# Side-chain substitutions in a minibinder against a Thermoprotei DUF3211 protein

The site on this DUF3211 domain-containing protein from Thermoprotei posed a problem of mixed chemistry. Its strands and loops presented aliphatic and aromatic side chains among charged ones, so a binder had to cover nonpolar surface while leaving nearby charges paired or in water.

Target sequence: MTMIAKYYIDKPKELYNKLINNIDNLFDHASQETYKIKKKRGVRYKVRLMDGVNILFEGYLYIVPESLSSIQYVLTNDSYVLKIRFEFYRSPDNYRYLMKIRLLNNNREINSMEKIFLTKIFETINERIRKVFYDIGIEPTEDLVL

Starting design, a helical minibinder of 86 residues: MMTIDEKLEKAADIVEEVFEEYGVSEDSIPDGSELEELKTRIRERAEEKFKGIENKEYVYDLVALMILLKFQGADNAKSLYELVNE

A model of the two together, with the target as the first chain:
């Protein structure tokens, strides 16, 4: 199963750069560290995502720019690998872009407890993204029922 | 008990071994039936290397992450990642 959210936005380049470079507004705690796997080095973030006083997720975030119009967040811990993709599409009117946020789950069956957990994570990420919209002055159109 | 970094190292070993066997590199990513065979071999090797792990899908996702990190920036990497992650 795949969860999707859609936003029509007017500052896609600024949002894309924010998602790559300034992730503090998306997580309740984020600290940058280097990793080394085999001979490859990179940067990851130790992150915590909260719902009130409850920890929804704690682990590592890998940010992978897949293209100029696609970013993947991979959140990992001992129990989960959560994959969230941000995709940007040019709308026909040229004034706005469609951004899609997808939670990917490899089309595997999940039990009802996992579904509740994944739904809560996805909703929380979307709430944080909407706060980022406010911070950078994006006025998203919510007139899409999708 | 294996740490997340140890799991990722093992996942990276799987990618290196299988991709060497099939000649996969940034300049030589297969498609069609060869890509499907590659997916099968990756999953078989992952199950072999991670014996005792109950959640096979978690292991597949770790291997997929290593593919994504290894090939970020390559033109065909997205299709390879998508296939393994399906």
């Amino acid at each position: 199963m795949t969860m999707i959210a859609k936003y029509y936005i007017d500052k896609p380049k600024e949002l894309y750069n924010k998602l790559i470079n300034n992730i503090d507004n998306l997580f309740d705690h984020a600290s940058q560290e280097t990793y080394k796997i085999k001979k490859k080095r990179g940067v990851r973030y130790k992150v915590r995502l909260m719902d009130g006083v409850n920890i929804l997720f704690e682990g590592y975030l890998y940010i992978v720019p897949e293209s100029l119009s696609s970013i993947q967040y991979v959140l990992t811990n001992d129990s989960y690998v959560l994959k969230i993709r941000f995709e940007f599409y040019r709308s026909p009117d040229n004034y706005r872009y469609l951004m899609k946020i997808r939670l990917l789950n490899n089309n595997r069956e999940i039990n009802s407890m996992e579904k509740i957990f994944l739904t809560k994570i996805f909703e929380t990420i979307n709430e944080r993204i909407r706060k980022v919209f406010y911070d950078i002055g994006i006025e998203p159109t919510e007139d899409l029922v999708l | 008990m294996m740490t997340i970094d140890e799991k990722l190292e093992k996942a990276a070993d799987i990618v290196e071994e299988v991709f060497e066997e099939y000649g996969v590199s940034e300049d030589s990513i297969p498609d069609g039936s060869e890509l499907e065979e590659l997916k099968t071999r990756i999953r078989e090797r992952a199950e072999e290397k991670f014996k005792g792990i109950e959640n096979k899908e978690y292991v597949y996702d770790l291997v997929a992450l290593m593919i994504l990190l290894k090939f970020q920036g390559a033109d065909n990497a997205k299709s390879l990642y998508e296939l393994v992650n399906e």

Binding was never measured; all structures and outcomes were computed predictions. Each candidate was made from, and compared with, the best design so far, called the template.

## L to M at position 8, E to N at 9, E to Y at 82

The predicted effect of these substitutions was to reduce binding. In binder helix 1, M8 kept target I37 and reached Y62, while the shorter N9 retained a backbone hydrogen bond to target K38 but stopped packing against it. Binder Y82 gained a hydrogen bond to target R85. These mixed changes did not clearly explain the decline.

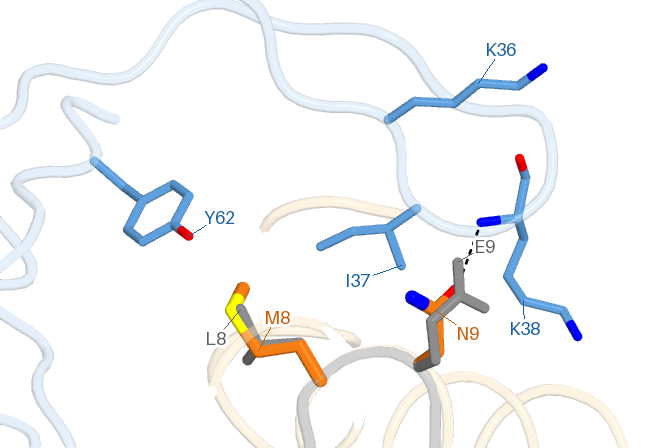
E to N at position 9 and L to M at 8 near target I37, K38 and Y62, with old side chains gray, new ones orange and target residues blue. Dashes in these pictures mark polar contacts in a single prediction; the discussion ignores those that don't recur across predictions.

## L to A at position 68, K to R at 78, Y to E at 81

Given these substitutions, the binder was expected to bind better, and it became the template. In helix 4, K78 had lain near the like charge of target R85. R78 stayed there but added salt bridges to target E66 and E87 and a hydrogen bond to S70. Binder E81, replacing a scarcely engaged tyrosine, paired with target K83 and hydrogen-bonded to target Q72, despite the acidic E66 nearby. Together, these polar gains may have outweighed the packing on target V64 and Q72 that A68 largely surrendered.

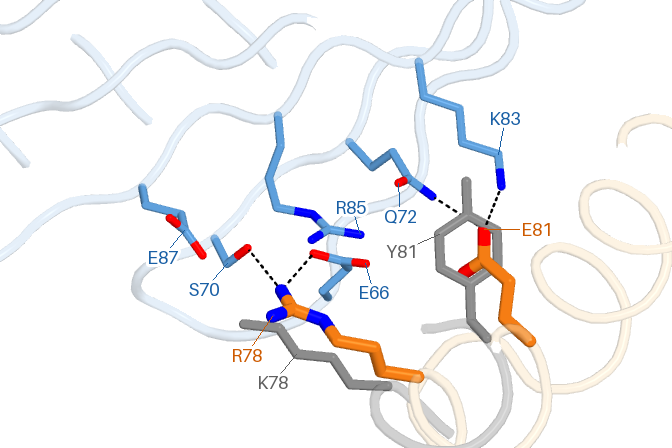
K to R at position 78 and Y to E at 81, with target E66, K83, R85 and E87.

## Y to S at position 58, A to T at 68, R to E at 78

In the modelled complex, this candidate bound far less favorably than the template. Binder Y58 had lain along target N77 through V81 and hydrogen-bonded to the N77 backbone; serine reached only V81. Binder E78 lost the arginine's contacts, plausibly repelled by target E66 and E87, while T68 packed against target V64.

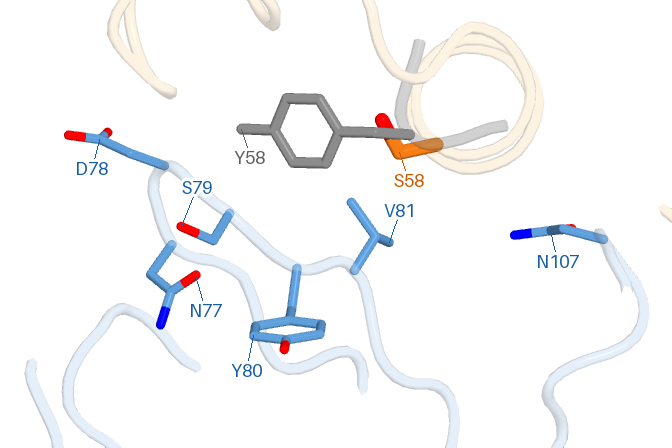
Y to S at position 58, with target N77 through V81.

## E to D at position 34, V to I at 63, L to P at 69, R to K at 78

The computed verdict was strongly detrimental, and the binder could not be placed reliably. Positions 34 and 63 had made no stable contact, whereas L69 had rested on target Y35 and Y62. Proline may have distorted helix 3 there, though its effect was not isolated.

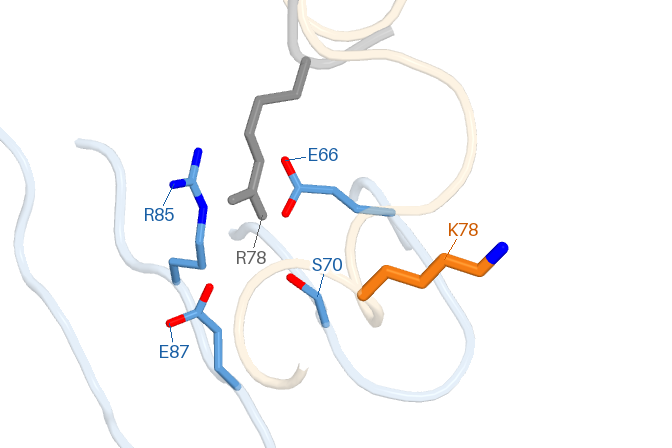
R to K at position 78, laid onto the template's pose near target E66, R85 and E87.

## E to D at position 16, Y to F at 58, A to S at 64, L to Q at 69

For this candidate, the prediction was much looser binding. Binder F58 kept the ring's packing but lacked the hydroxyl to bond with target N77. Binder Q69 exchanged packing on target Y35 and Y62 for a hydrogen bond to Y35. New polar links, from D16 to target K38 and S64 to target K83, apparently could not compensate.

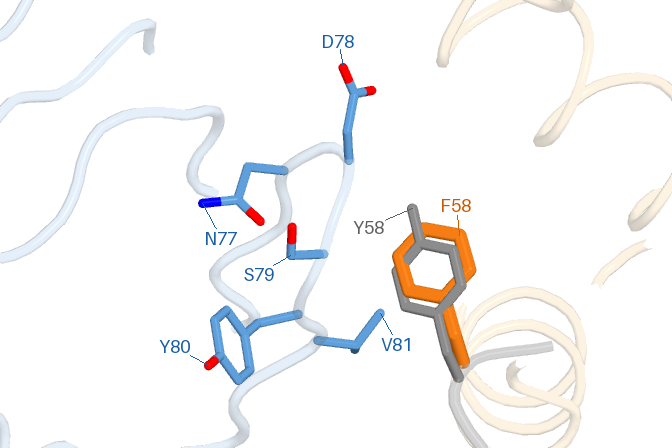
Y to F at position 58, beside target N77 through V81.

## L to W at position 8, E to Q at 9, E to W at 16

These substitutions sharply reduced predicted binding and left the complex's arrangement uncertain. Binder L8 had fitted against target I37 and Y62, with E9 beside I37 and K38. Tryptophan may have been too bulky for this face of helix 1.

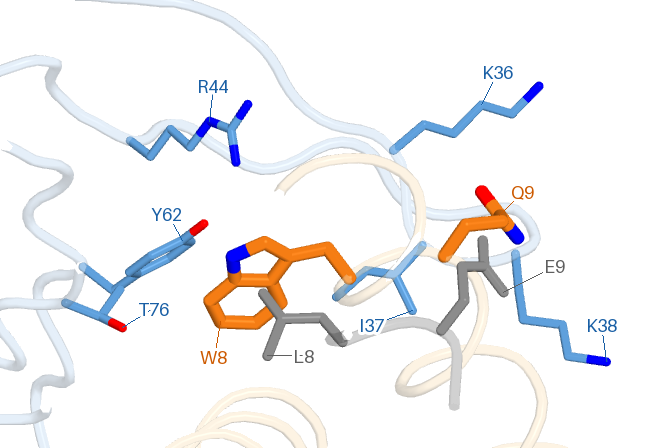
L to W at position 8 and E to Q at 9, with target I37, K38 and Y62.

## D to E at position 61, L to F at 69, E to D at 81

With these changes, the binder was expected to bind far worse. Locally, little seemed lost: F69 still met target Y35 and Y62, and E61 and D81 both paired with target K83. However, the unchanged binder R78 lost its salt bridges to target E66 and E87, suggesting a shift in how helix 4 sat.

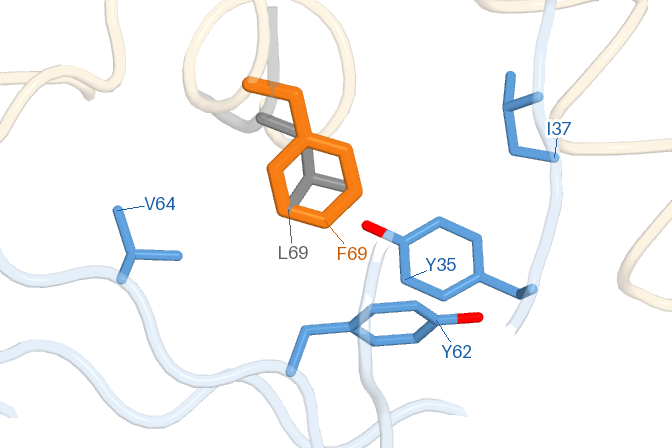
L to F at position 69, with target Y35 and Y62.

## D to Y at position 61, L to M at 62, L to I at 65, L to F at 69

Modelled binding was far less favorable, with no dependable placement of the binder. The original helix 3 residues had covered target V81, V74, Y62 and Y35. The replacements were largely hydrophobic, so these strands probably demanded a matching shape as well as nonpolar character.

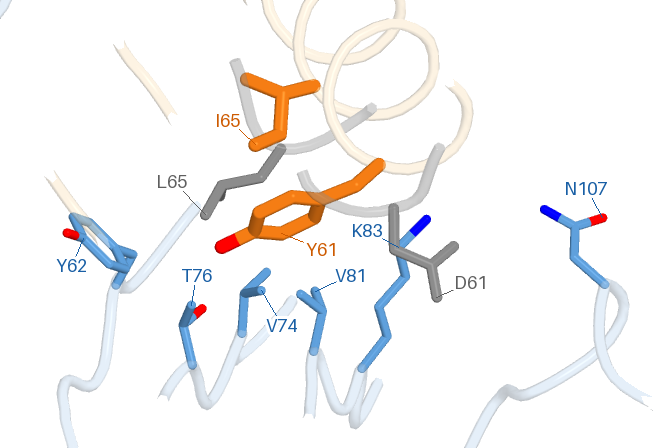
D to Y at position 61 and L to I at 65, laid onto the template's pose near target Y62, V74 and V81.

## E to L at position 9, E to L at 57, M to V at 66

The computed verdict was inconsequential, and the template was kept. Binder L9 lost its hydrogen bond to the target K38 backbone, and neither L9 nor V66 held target I37. Binder L57 added target N107 to its contact with R108, which, with gains elsewhere, may have balanced those losses.

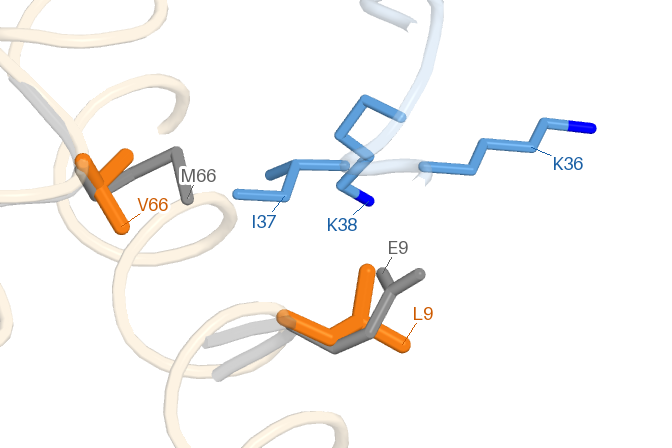
E to L at position 9 and M to V at 66, with target K36, I37 and K38.

## E to Y at position 57, Y to K at 58, R to H at 78, E to D at 81

Here the prediction was looser binding. Binder K58 hydrogen-bonded to the target S79 backbone but lost the ring's broad packing, and H78 only grazed target E66 and R85. Those losses probably dominated, since Y57 kept target R108 and D81 paired with target K83 and R85.

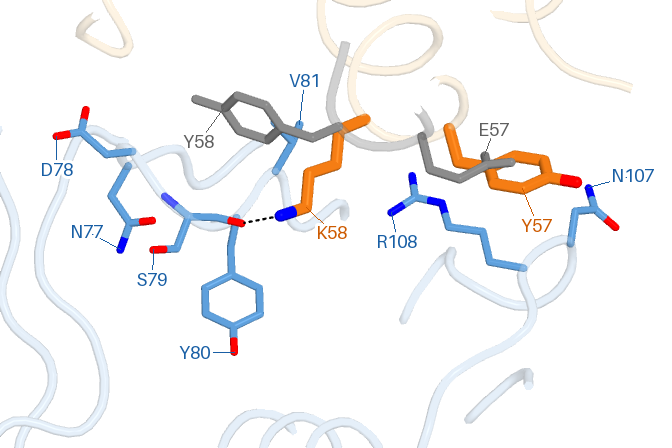
Y to K at position 58 and E to Y at 57, with target N77 through V81 and R108.

## Y to R at position 58, R to Y at 78, E to H at 81, N to Q at 85

The predicted effect was to reduce binding. Binder R58 bonded to the target S79 backbone but brought positive charge near target R108. Binder Y78 and H81 rested on target E66 without the former salt bridges, and Q85 remained unengaged. Poorer charge matching and lost loop packing were plausible causes.

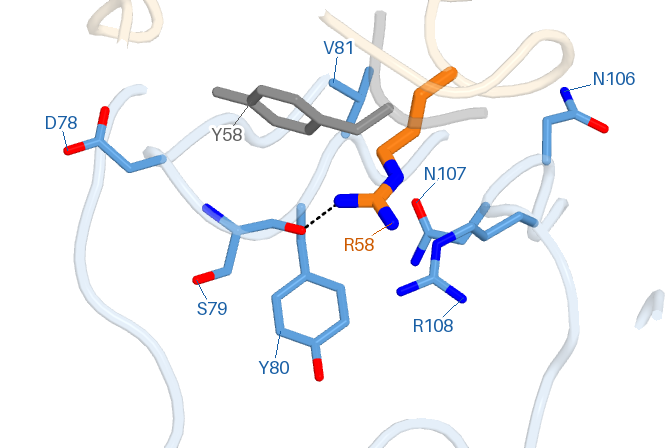
Y to R at position 58, with target S79, V81 and R108.

## N to K at position 55, Y to F at 58, M to D at 66, Q to M at 72

So altered, the binder was expected to bind far worse, and no reliable complex emerged. Binder M66 had touched the nonpolar target I37, where a carboxylate would be costly to bury. Removing the Y58 hydroxyl may also have contributed.

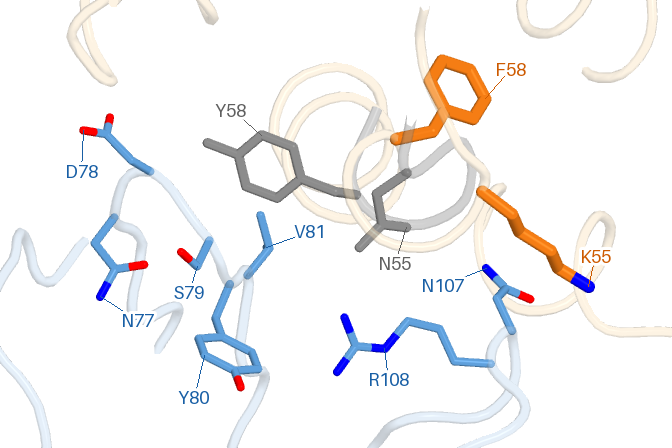
Y to F at position 58 and N to K at 55, laid onto the template's pose near target N77 through V81.

## E to S at position 57, K to L at 70, N to T at 85, E to S at 86

In the modelled complex, this candidate bound more favorably, and it became the template. Binder position 57 shifted from target R108 to N107, and T85 gained packing on target N106. Binder L70 only brushed target K40, though losing the lysine may have eased repulsion, and S86 stayed clear. Elsewhere, binder D5 gained target I37 and E9 paired with target K38. No single substitution could be credited.

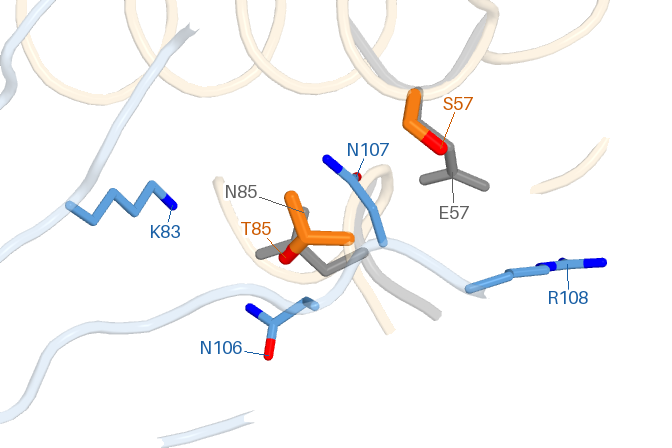
E to S at position 57 and N to T at 85, with target N106, N107 and R108.

## I to Y at position 4, S to Q at 57, L to W at 69

The computed verdict was strongly detrimental. Yet binder Y4 added hydrogen bonds to target Y62 and T76, Q57 moved to target R108, and W69 spread onto target K40 through G42. Binder D5 and E9 lost target I37, and L8 lost target Y62, suggesting that the larger rings displaced helix 1.

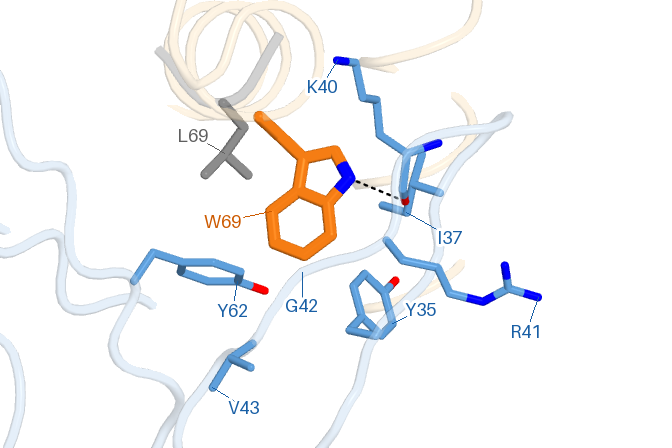
L to W at position 69, with target Y35, K40 through V43 and Y62.

## A to D at position 12, Q to F at 72, T to N at 85

For these substitutions, the prediction was looser binding. Binder D12 gained target I37 and a salt bridge to K38, while binder E9 lost its own bridge, so the acids may have competed for that lysine. Binder F72 extended from target V64 to P65, and N85 kept target N106. The contacts gave no clear cause.

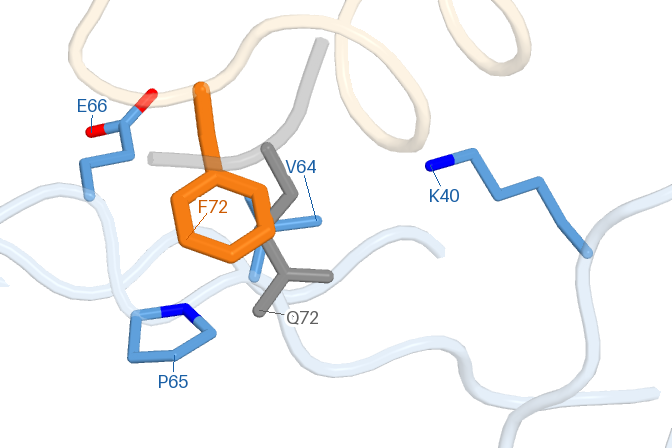
Q to F at position 72, with target V64 and P65.

## S to E at position 57, M to A at 66, R to K at 78

These substitutions did essentially nothing to predicted binding, and the template stood. Binder K78 lost the links to target E66, S70 and E87, A66 nearly released target I37, and E57 added target R108. The arginine's network was therefore either dispensable here or offset by other changes.

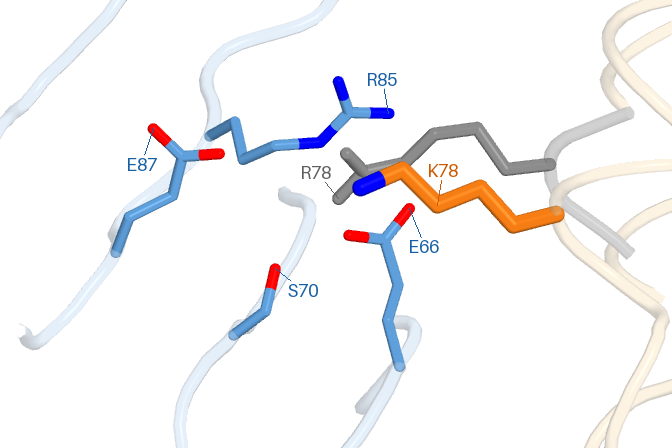
R to K at position 78, with target E66, S70, R85 and E87.

## Y to F at position 58, L to V at 65, L to G at 69, R to M at 78

Given this set, the binder was expected to bind far worse, and its placement was unresolved. Shortening L65 and L69 presumably stripped packing from target Y35, Y62 and V74. Glycine may also have loosened helix 3, while F58 lacked the hydroxyl for the target loop.

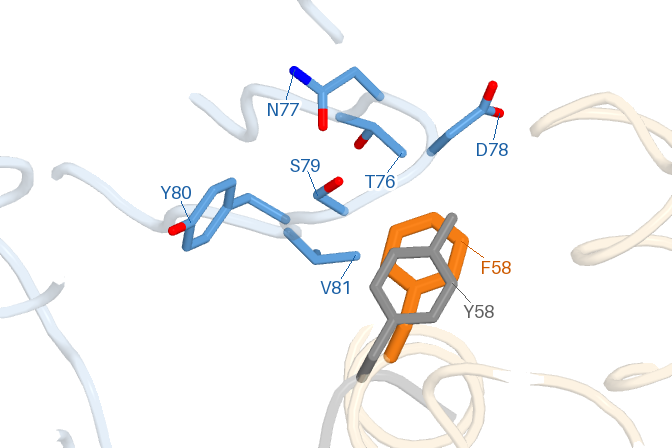
Y to F at position 58, laid onto the template's pose near target T76 through V81.

## D to V at position 5, Y to T at 58, L to Y at 62

Modelled binding was far less favorable than the template's. Binder V5 forfeited the salt bridge to target R44, and T58 only skimmed the loop that tyrosine had covered. Binder Y62 kept target V81 and bonded to the N77 backbone, apparently too little to compensate.

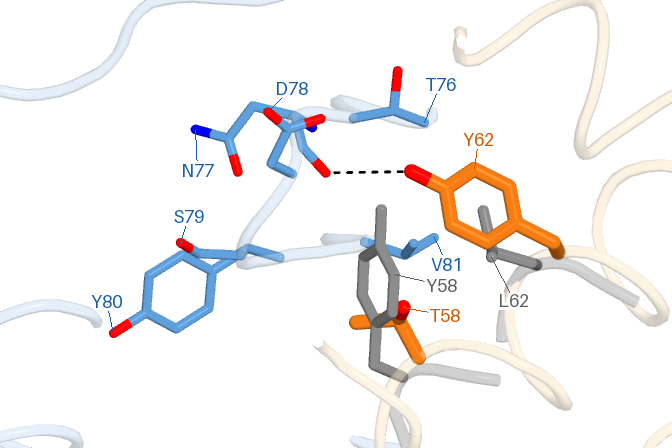
Y to T at position 58 and L to Y at 62, with target T76 through V81.

## N to Y at position 55, Y to S at 58, Q to V at 72

The computed verdict was detrimental. Binder S58 largely left the target loop, but Y55, at a previously unengaged position, covered target D78 through V81 and hydrogen-bonded to the backbone there. The relocated ring may have partly replaced the old one. Meanwhile, binder V72 lost target V64, and K7 lost its salt bridge to target D78.

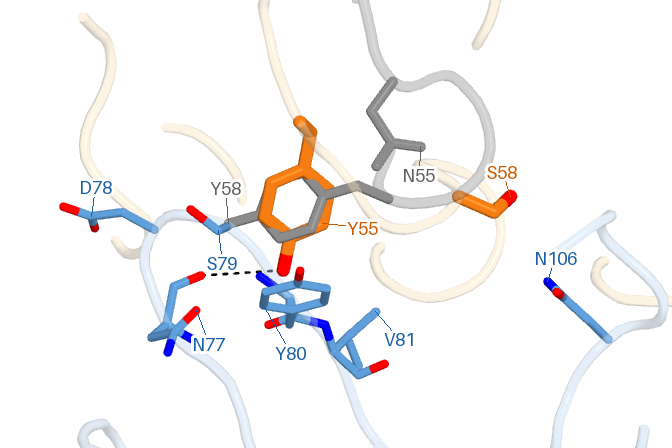
Y to S at position 58 and N to Y at 55, with target N77 through V81.

## The final design and the target's preferences

The best design combined L to A at position 68, K to R at 78 and Y to E at 81 with the later E to S at 57, K to L at 70, N to T at 85 and E to S at 86. It was predicted to bind far better than the starting design, through a confidently modelled interface.

Final sequence: MMTIDEKLEKAADIVEEVFEEYGVSEDSIPDGSELEELKTRIRERAEEKFKGIENKSYVYDLVALMIALLFQGADNARSLEELVTS

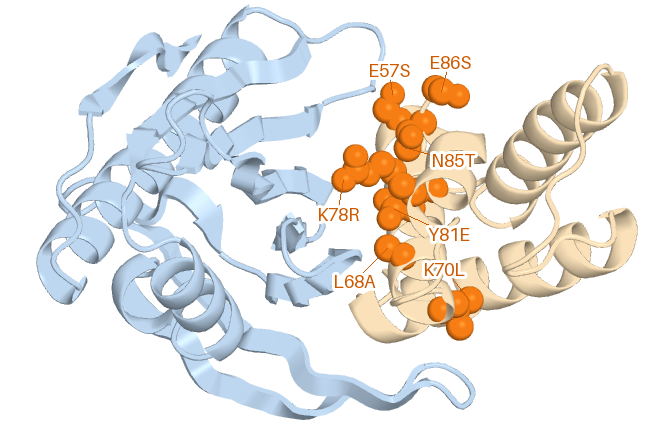
The final complex, with the target pale blue, the binder pale orange and side chains differing from the start as orange spheres.

The predictions favored tyrosine at binder position 58, with its ring along target D78 through V81 and its hydroxyl at the loop backbone. They also favored leucines at 8, 62, 65 and 69, over target Y35, I37, Y62, V74 and V81. Every candidate that altered any of these positions fared worse, although always alongside other substitutions.

Around that core, the favored designs matched charges: binder D5 with target R44, K7 with target D78, E9 and D13 with target K38, and E81 with target K83. Arginine at 78 suited target E66 and E87, though lysine was tolerated in one combination. Small polar residues at 57 and 85 suited target N107 and N106, and position 66 accepted smaller nonpolar side chains.

The predictions disfavored combinations that enlarged, shortened or added polarity to the core leucines, put proline or glycine in helix 3, or removed the ring or hydroxyl at 58. Added contacts did not improve predicted binding when that core fit was disturbed.